Scientist: The binder covers a surface of Deinococcus amidophosphoribosyltransferase made of helices and loops, with hydrophobic patches beside several arginines.

The target sequence: MGGWLRTLLPQACPGCGAQLGAQVGLCRACRDRLRPRVESHSPLRPRAAPHLVTLGEYRGVRRRAVRALKFGRSRDLAGVLGSALAGGVPATWGIQAVVFVPLHPSRQRQRGFNQAELLAQAIAGALGLPCVNALSRTRATRQQSRQRASGRDHMAGAFAARLSLPGPVLLVDDVLTSGATLSACQAALLEAGVDEVYAAVVAR

The starting minibinder: MRLNKDVEADVDVDPLPNAKELPYLLMVALKINGVPQPQPLSLPITEDQAREVRDLARRAEAGDAEAGERLGALIQEINEAAAQ

Modelled complex:
Amino acid sequence: MGGWLRTLLPQACPGCGAQLGAQVGLCRACRDRLRPRVESHSPLRPRAAPHLVTLGEYRGVRRRAVRALKFGRSRDLAGVLGSALAGGVPATWGIQAVVFVPLHPSRQRQRGFNQAELLAQAIAGALGLPCVNALSRTRATRQQSRQRASGRDHMAGAFAARLSLPGPVLLVDDVLTSGATLSACQAALLEAGVDEVYAAVVAR
Amino acid sequence: MRLNKDVEADVDVDPLPNAKELPYLLMVALKINGVPQPQPLSLPITEDQAREVRDLARRAEAGDAEAGERLGALIQEINEAAAQ
């Protein structure tokens, strides 16, 4: 190791490349572009109803921030993103716990951390709520794919809840794309007796 | 990929819109003696540097040890220039 890259470098903002200096996670200009919004339409809910908090579309500062979060274990960046998301969570949802999508096993071996967990911890801290490792992946997903011939969604077995949680929960991931993973996690939590599952992602 | 016997890295090069001299952001995640380092490097770079990083990373991923060593040296050069 020696002196190889031991001197701390000036850190550039992952959102825009400007010098961070003493700023934490993202520069002020990029932070000011992170406006939480509550969304009523997604694959998680067939009828329109507020259920999802995002910081907006997966582009620009949000895309670069998500890429940076996946690339390194930055608690500062997760804190900035998590605080922004938490600020958008309606109190009327009555969230009792924050939960997160488990990382794919191959990513766990390579990375050693789960960015969804880092985000969930930051959100939970901002909301004053517990962050719970409530979900695990199952091995049943391959067999269940053949049961889709009737047009029904059989992804409900891809995840299992480790425990039952009281009241509504907030399910966290970094990005919503097709919604298949979030929908399967939601189904597992509902199946375990959770009354309501809301969601938060950085971008969609 | 391996930069030398002690250091492995992952690199990412992504455009920075509206930047003039340094239009790309280089991110580097390091493992030193198998230990992941806590913070990635985040370094604005030129288009020429971005092209070179991408080429060296591709070659190092394919097992070219000399490309890996050159990539390490380039990252250190970029880092030193940024510290000025």

How are replacements in the binder judged?

Colleague: Each variant is compared with the baseline, the best design so far. All structures and effects on binding are computed, not measured.

Scientist: What does L3F/P38Y/P44W do?

Colleague: Binder Leu3 rests on target Trp4 and Pro44 on target Ala12, while Pro38 grazes target Arg73. Predicted affinity is far lower. No reliable pose emerges, so crowding by the aromatic rings is only a guess.

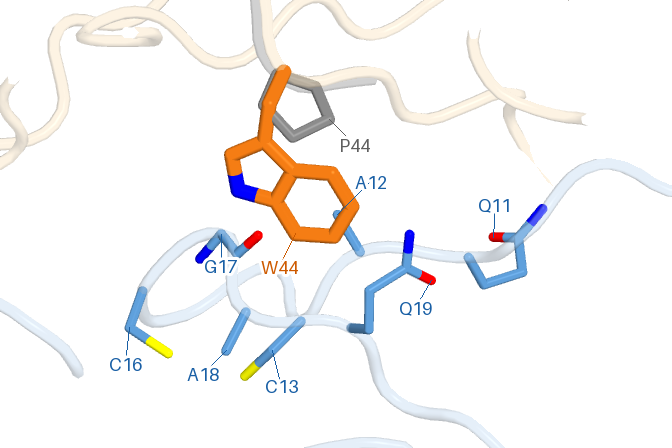
P44W overlaid on the earlier pose near target Ala12 and Cys16, with the old side chain gray, the new orange and target residues blue. In every panel, a dashed line is a polar contact in that particular model; the description keeps to bonds found in a majority of the models.

Scientist: And G72L/N79V?

Colleague: In the binder's second helix, Gly72 skims target Trp4 and Asn79 meets target Leu5 and Leu9. The pair is predicted to be tolerated, without gain. Leu72 reaches target Met1, and Val79 target Trp4 and Leu9. Binder Leu3 and Val7 leave that tryptophan, suggesting an even trade.

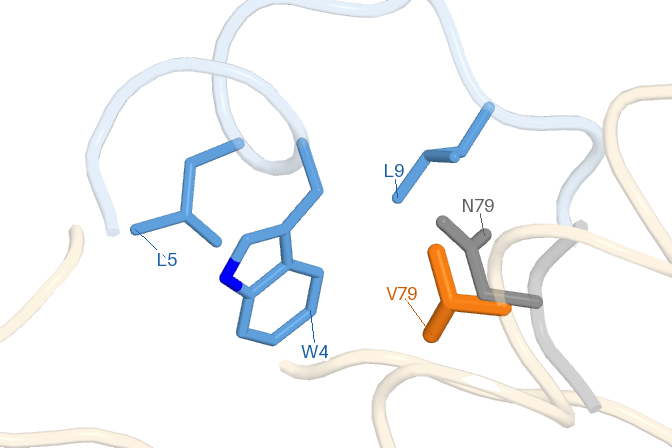
N79V beside target Trp4, Leu5 and Leu9.

Scientist: What about V11W/L25Y/I75V?

Colleague: Binder Val11 brushes target Phe71, Leu25 lies against target Pro14, and Ile75 has no lasting contact. This is predicted to be very damaging. The binder cannot be placed reliably, leaving the cause unclear.

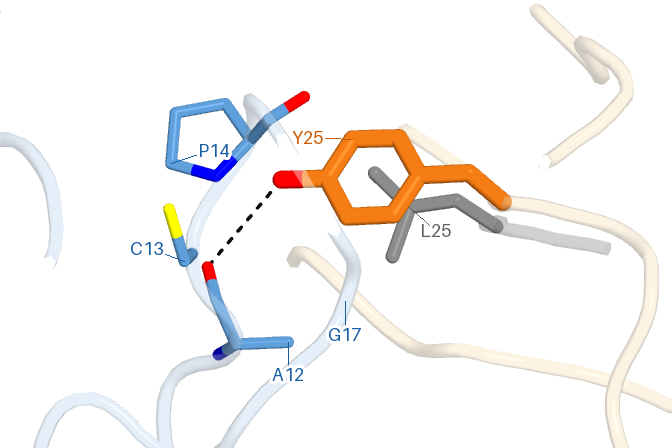
L25Y near target Cys13 and Pro14.

Scientist: N79Y/A82S?

Colleague: Binder Asn79 touches target Leu5 and Leu9, and Ala82 just reaches target Pro10. Predicted affinity is essentially unchanged, so the starting design remains the baseline. Tyr79 meets the same leucines, perhaps adding little burial.

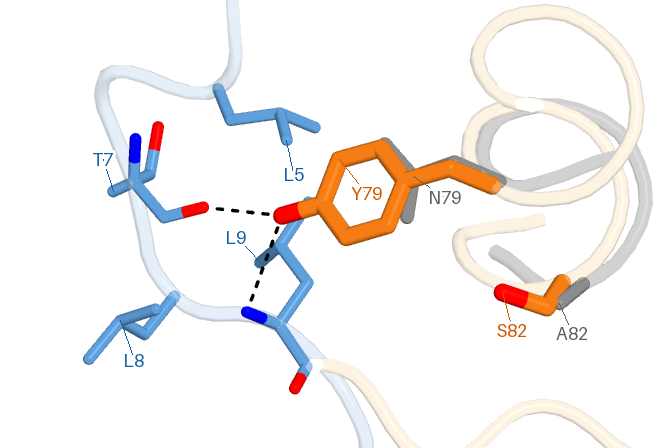
N79Y/A82S with target Leu5, Leu8 and Leu9.

Scientist: How does A29G/S42F fare?

Colleague: Both are strand positions: Ala29 contacts target Phe71, and Ser42 hydrogen-bonds to the backbone of target Ala12. The variant is predicted to bind far more tightly and becomes the baseline. Phe42 keeps the backbone-to-backbone bond and settles against target Pro14 and Ala68. Gly29 only skims target Phe71, while binder Lys31 gains hydrogen bonds to the backbone of target Arg109 and Gln110. Covering a nonpolar patch with a ring plausibly helps, though neither replacement is isolated.

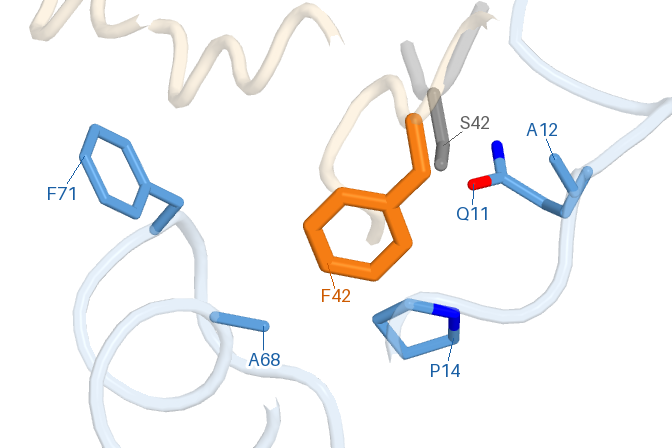
S42F among target Ala12, Pro14 and Ala68.

Scientist: And D10E/L41F/F42A?

Colleague: Binder Asp10 touches target Phe71 and hydrogen-bonds to target Gln110, Leu41 grazes target Gln11, and Phe42 covers that patch. The predicted loss is large. Glu10 keeps only the Phe71 contact, Phe41 finds target Leu8, and Ala42 loses both packing and backbone bond. Uncovering the patch may contribute.

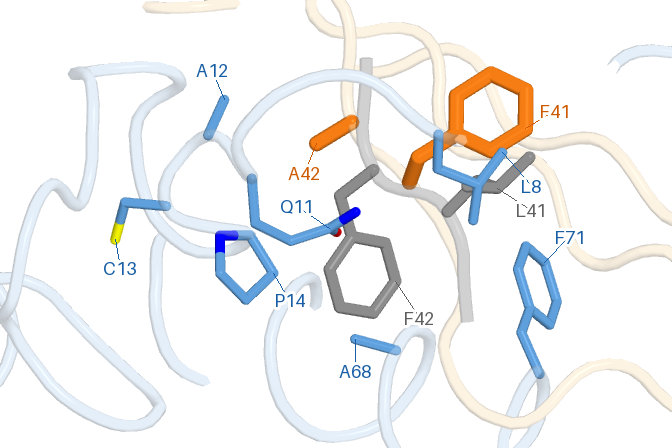
L41F/F42A near target Leu8, Pro14 and Ala68.

Scientist: What of Q39G/L41Y/F42M?

Colleague: Binder Gln39 and Leu41 lightly touch target Asp76 and Gln11, respectively, while Phe42 holds the patch. Predicted affinity is lower. Gly39 and Tyr41 make only glancing contacts. Met42 keeps the ring's partners, but a flexible chain may fit them less snugly.

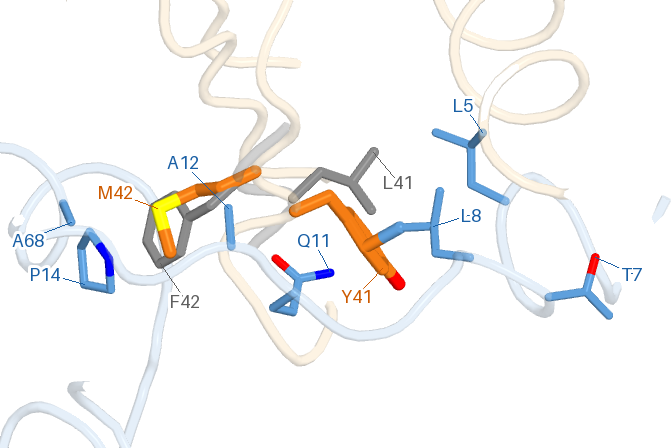
L41Y/F42M with target Gln11, Pro14 and Ala68.

Scientist: P17K/Q39G?

Colleague: In the binder's loops, Pro17 sits against target Cys16 and Arg64, and Gln39 brushes target Asp76. This is predicted to diminish binding sharply. Lys17 hardly reaches target Arg64, Gly39 has no stable partner, and binder Lys31 loses its hydrogen bonds. Looser loops, or a positive charge near arginine, could be responsible.

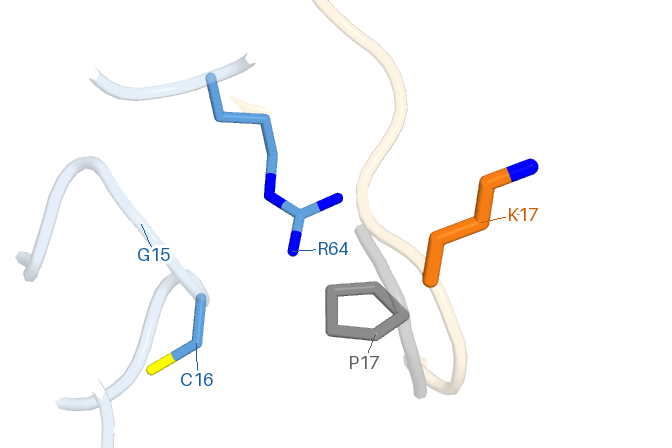
P17K beside target Cys16 and Arg64.

Scientist: What happens with G29F/F42W?

Colleague: Binder Gly29 skims target Phe71 and Gly72, and Phe42 lies on target Pro14 and Ala68. The variant is predicted to bind far more weakly. Phe29 presses on target Arg67 and Phe71, and Trp42 covers the patch without the backbone bond. The pose shifts, taking binder Asp10 and Asp12 off target Phe71, which suggests excess bulk.

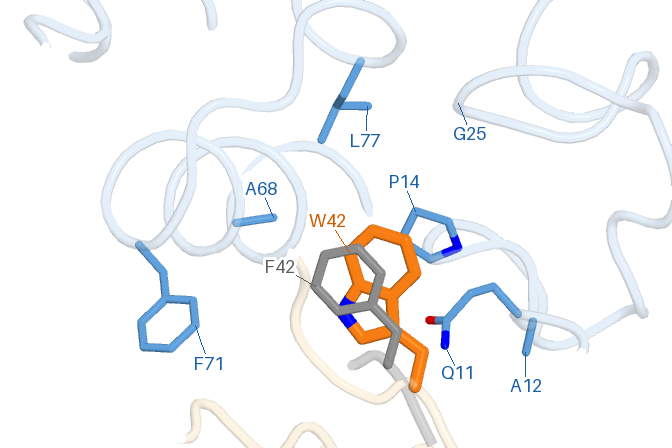
F42W among target Pro14, Ala68 and Phe71.

Scientist: And V13I/F42L?

Colleague: Binder Val13 grazes target Arg67, while Phe42 spans target Pro14 and Ala68. There is a predicted loss. Ile13 stays peripheral, but Leu42 retains only Pro14 and loses the backbone bond, making poorer coverage the likelier cause.

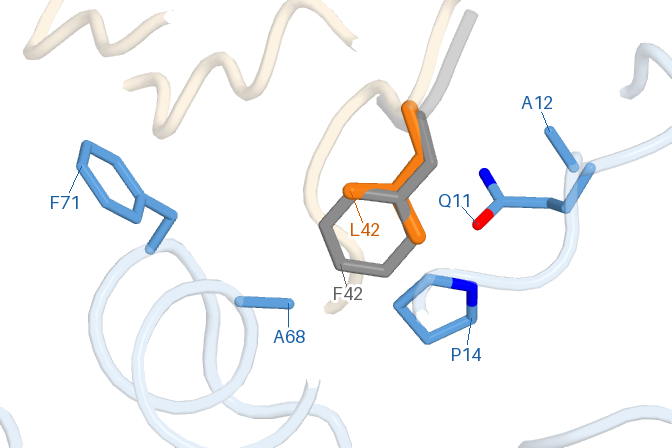
F42L near target Ala12, Pro14 and Ala68.

Scientist: Q39G/Q76V/N79Y?

Colleague: Binder Gln39 brushes target Asp76, Gln76 rests on target Trp4, and Asn79 now skims target Thr7 and Leu8. Predicted affinity holds level, and the baseline stays. Gly39 forms a backbone hydrogen bond with target Gly72, Val76 keeps target Trp4, and Tyr79 meets target Leu9. These positions seem permissive, which casts suspicion on P17K in the earlier pair.

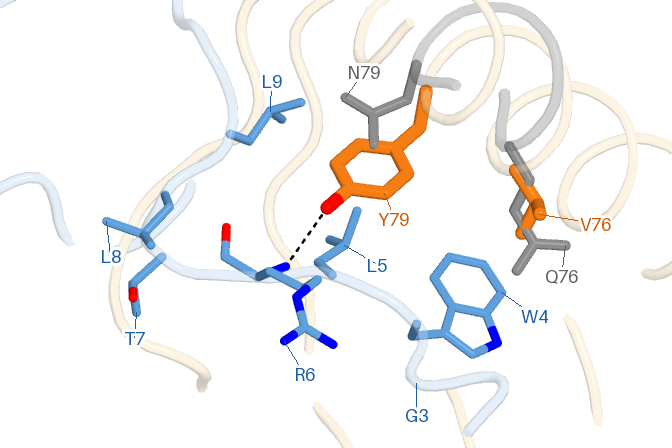
Q76V/N79Y with target Trp4 and Leu9.

Scientist: How about D14P/Q37R?

Colleague: Binder Asp14 forms salt bridges with target Arg63 and Arg67; Gln37 lightly touches target Leu5, Gly72 and Arg73. The pair is predicted to be damaging. Binder Pro14 only grazes target Arg67, and Arg37 remains marginal. Losing the charge pairing probably matters, and proline may also distort the strand.

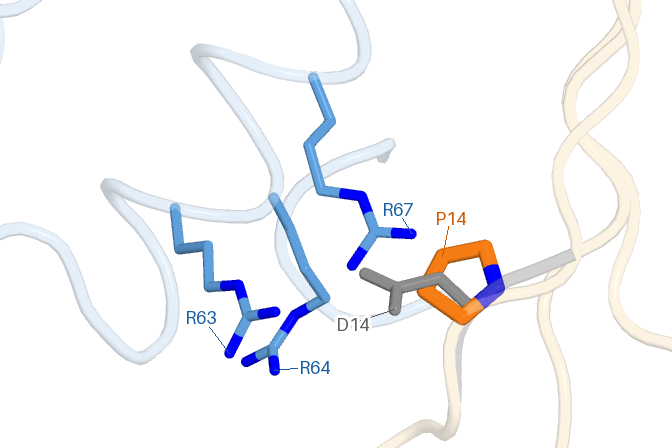
D14P beside target Arg63, Arg64 and Arg67.

Scientist: And Q39E/P40G/P44A?

Colleague: Binder Gln39 skims target Asp76. Pro40 contacts target Phe71, Gly72 and Ser74, its backbone bonding to target Gln11, and Pro44 rests on target Ala12. The combination is predicted to boost binding and becomes the baseline. Glu39 lies against target Ser74, though near the like charge of target Asp76. Gly40 keeps only the hydrogen bond, and Ala44 makes faint contact. These contacts don't explain the gain; removing prolines might let the backbone relax.

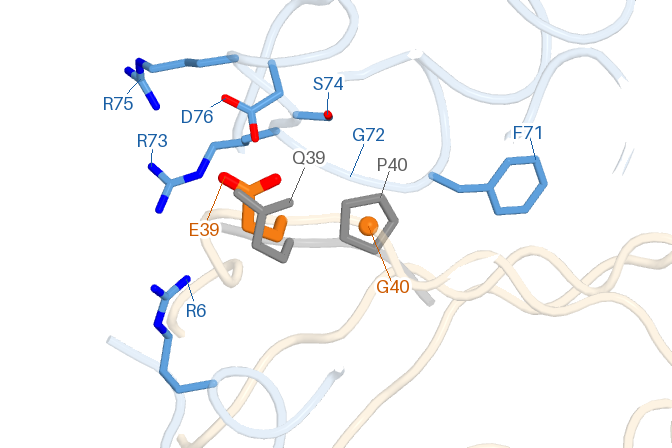
Q39E/P40G near target Gly72, Ser74 and Asp76.

Scientist: What does L16R/F42M do?

Colleague: Binder Leu16 nestles against target Cys16, Gly17 and Arg64, and Phe42 occupies its patch. Predicted affinity is much lower. Arg16 hydrogen-bonds to the backbone of target Cys16 and Gly17 but leaves target Arg64, while Met42 still reaches the patch. Charge repulsion may compound the loss of the ring.

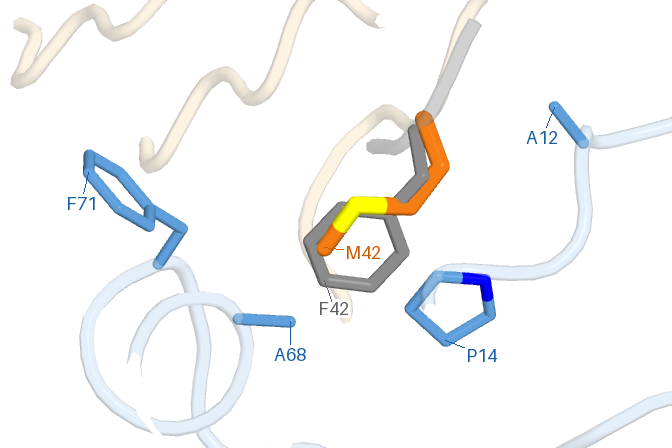
F42M among target Ala12, Pro14 and Ala68.

Scientist: I32A/G72A?

Colleague: Neither binder residue touches the target consistently. The replacements are predicted to be tolerated, leaving the baseline in place. Ala32 grazes target Leu5, and Ala72 meets target Trp4 as binder Val7 leaves it, so the changes may cancel.

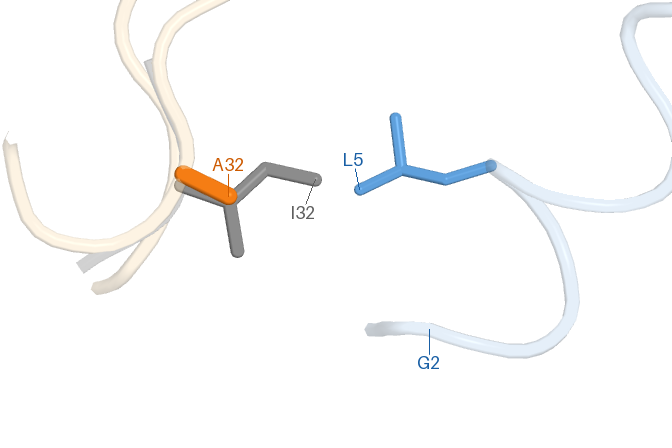
I32A with target Gly2 and Leu5.

Scientist: And D14Q/M27W/G29F?

Colleague: Binder Asp14 pairs with target Arg63 and Arg67, Met27 lies on target Arg67 and Phe71, and Gly29 brushes that same ring. A large predicted loss follows, with no dependable pose. Lost charge and crowding are both plausible.

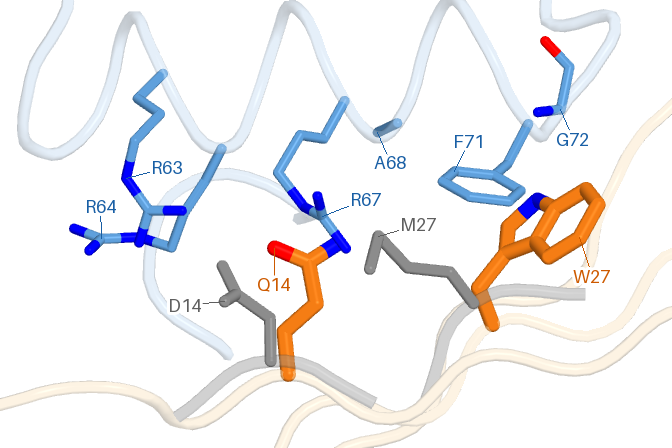
D14Q/M27W near target Arg63, Arg67 and Phe71.

Scientist: Which design comes out best overall?

Colleague: The one carrying A29G/S42F and Q39E/P40G/P44A. It is predicted to bind far more tightly than the start, with a confidently modelled interface.

Its sequence: MRLNKDVEADVDVDPLPNAKELPYLLMVGLKINGVPQPEGLFLAITEDQAREVRDLARRAEAGDAEAGERLGALIQEINEAAAQ

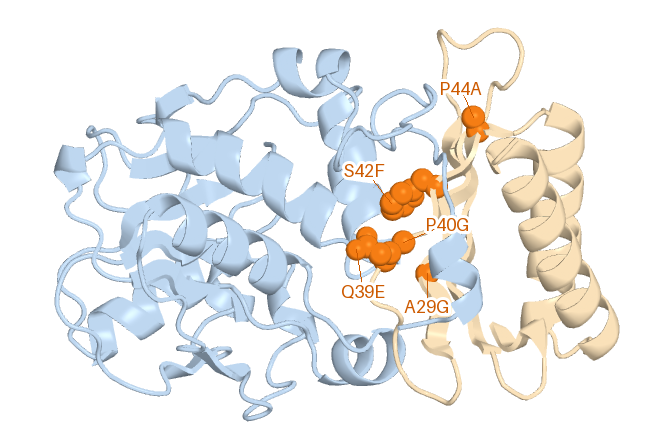
The whole complex, with the target pale blue, the binder pale orange and side chains that differ from the start as orange spheres.

Scientist: So what does this target want from a binder?

Colleague: The predictions favor phenylalanine at binder position 42, covering target Pro14 and Ala68 while its backbone pairs with target Ala12. They favor acidic binder residues at 12 and 14 facing target Arg67, with the latter also reaching target Arg63. Nonpolar binder residues Leu16, Leu25 and Met27 supply packing, Val7 and Leu30 meet target Trp4, and Lys31 donates hydrogen bonds to the target backbone. The best design has small residues at 29, 40 and 44, while binder positions 72, 76 and 79 appear forgiving.

The predictions disfavor alanine, leucine, methionine or tryptophan at binder position 42, bulk at 29, positive charge at 16 or 17, and removing the acid at 14. Because the replacements all come in groups, each of these preferences remains an inference.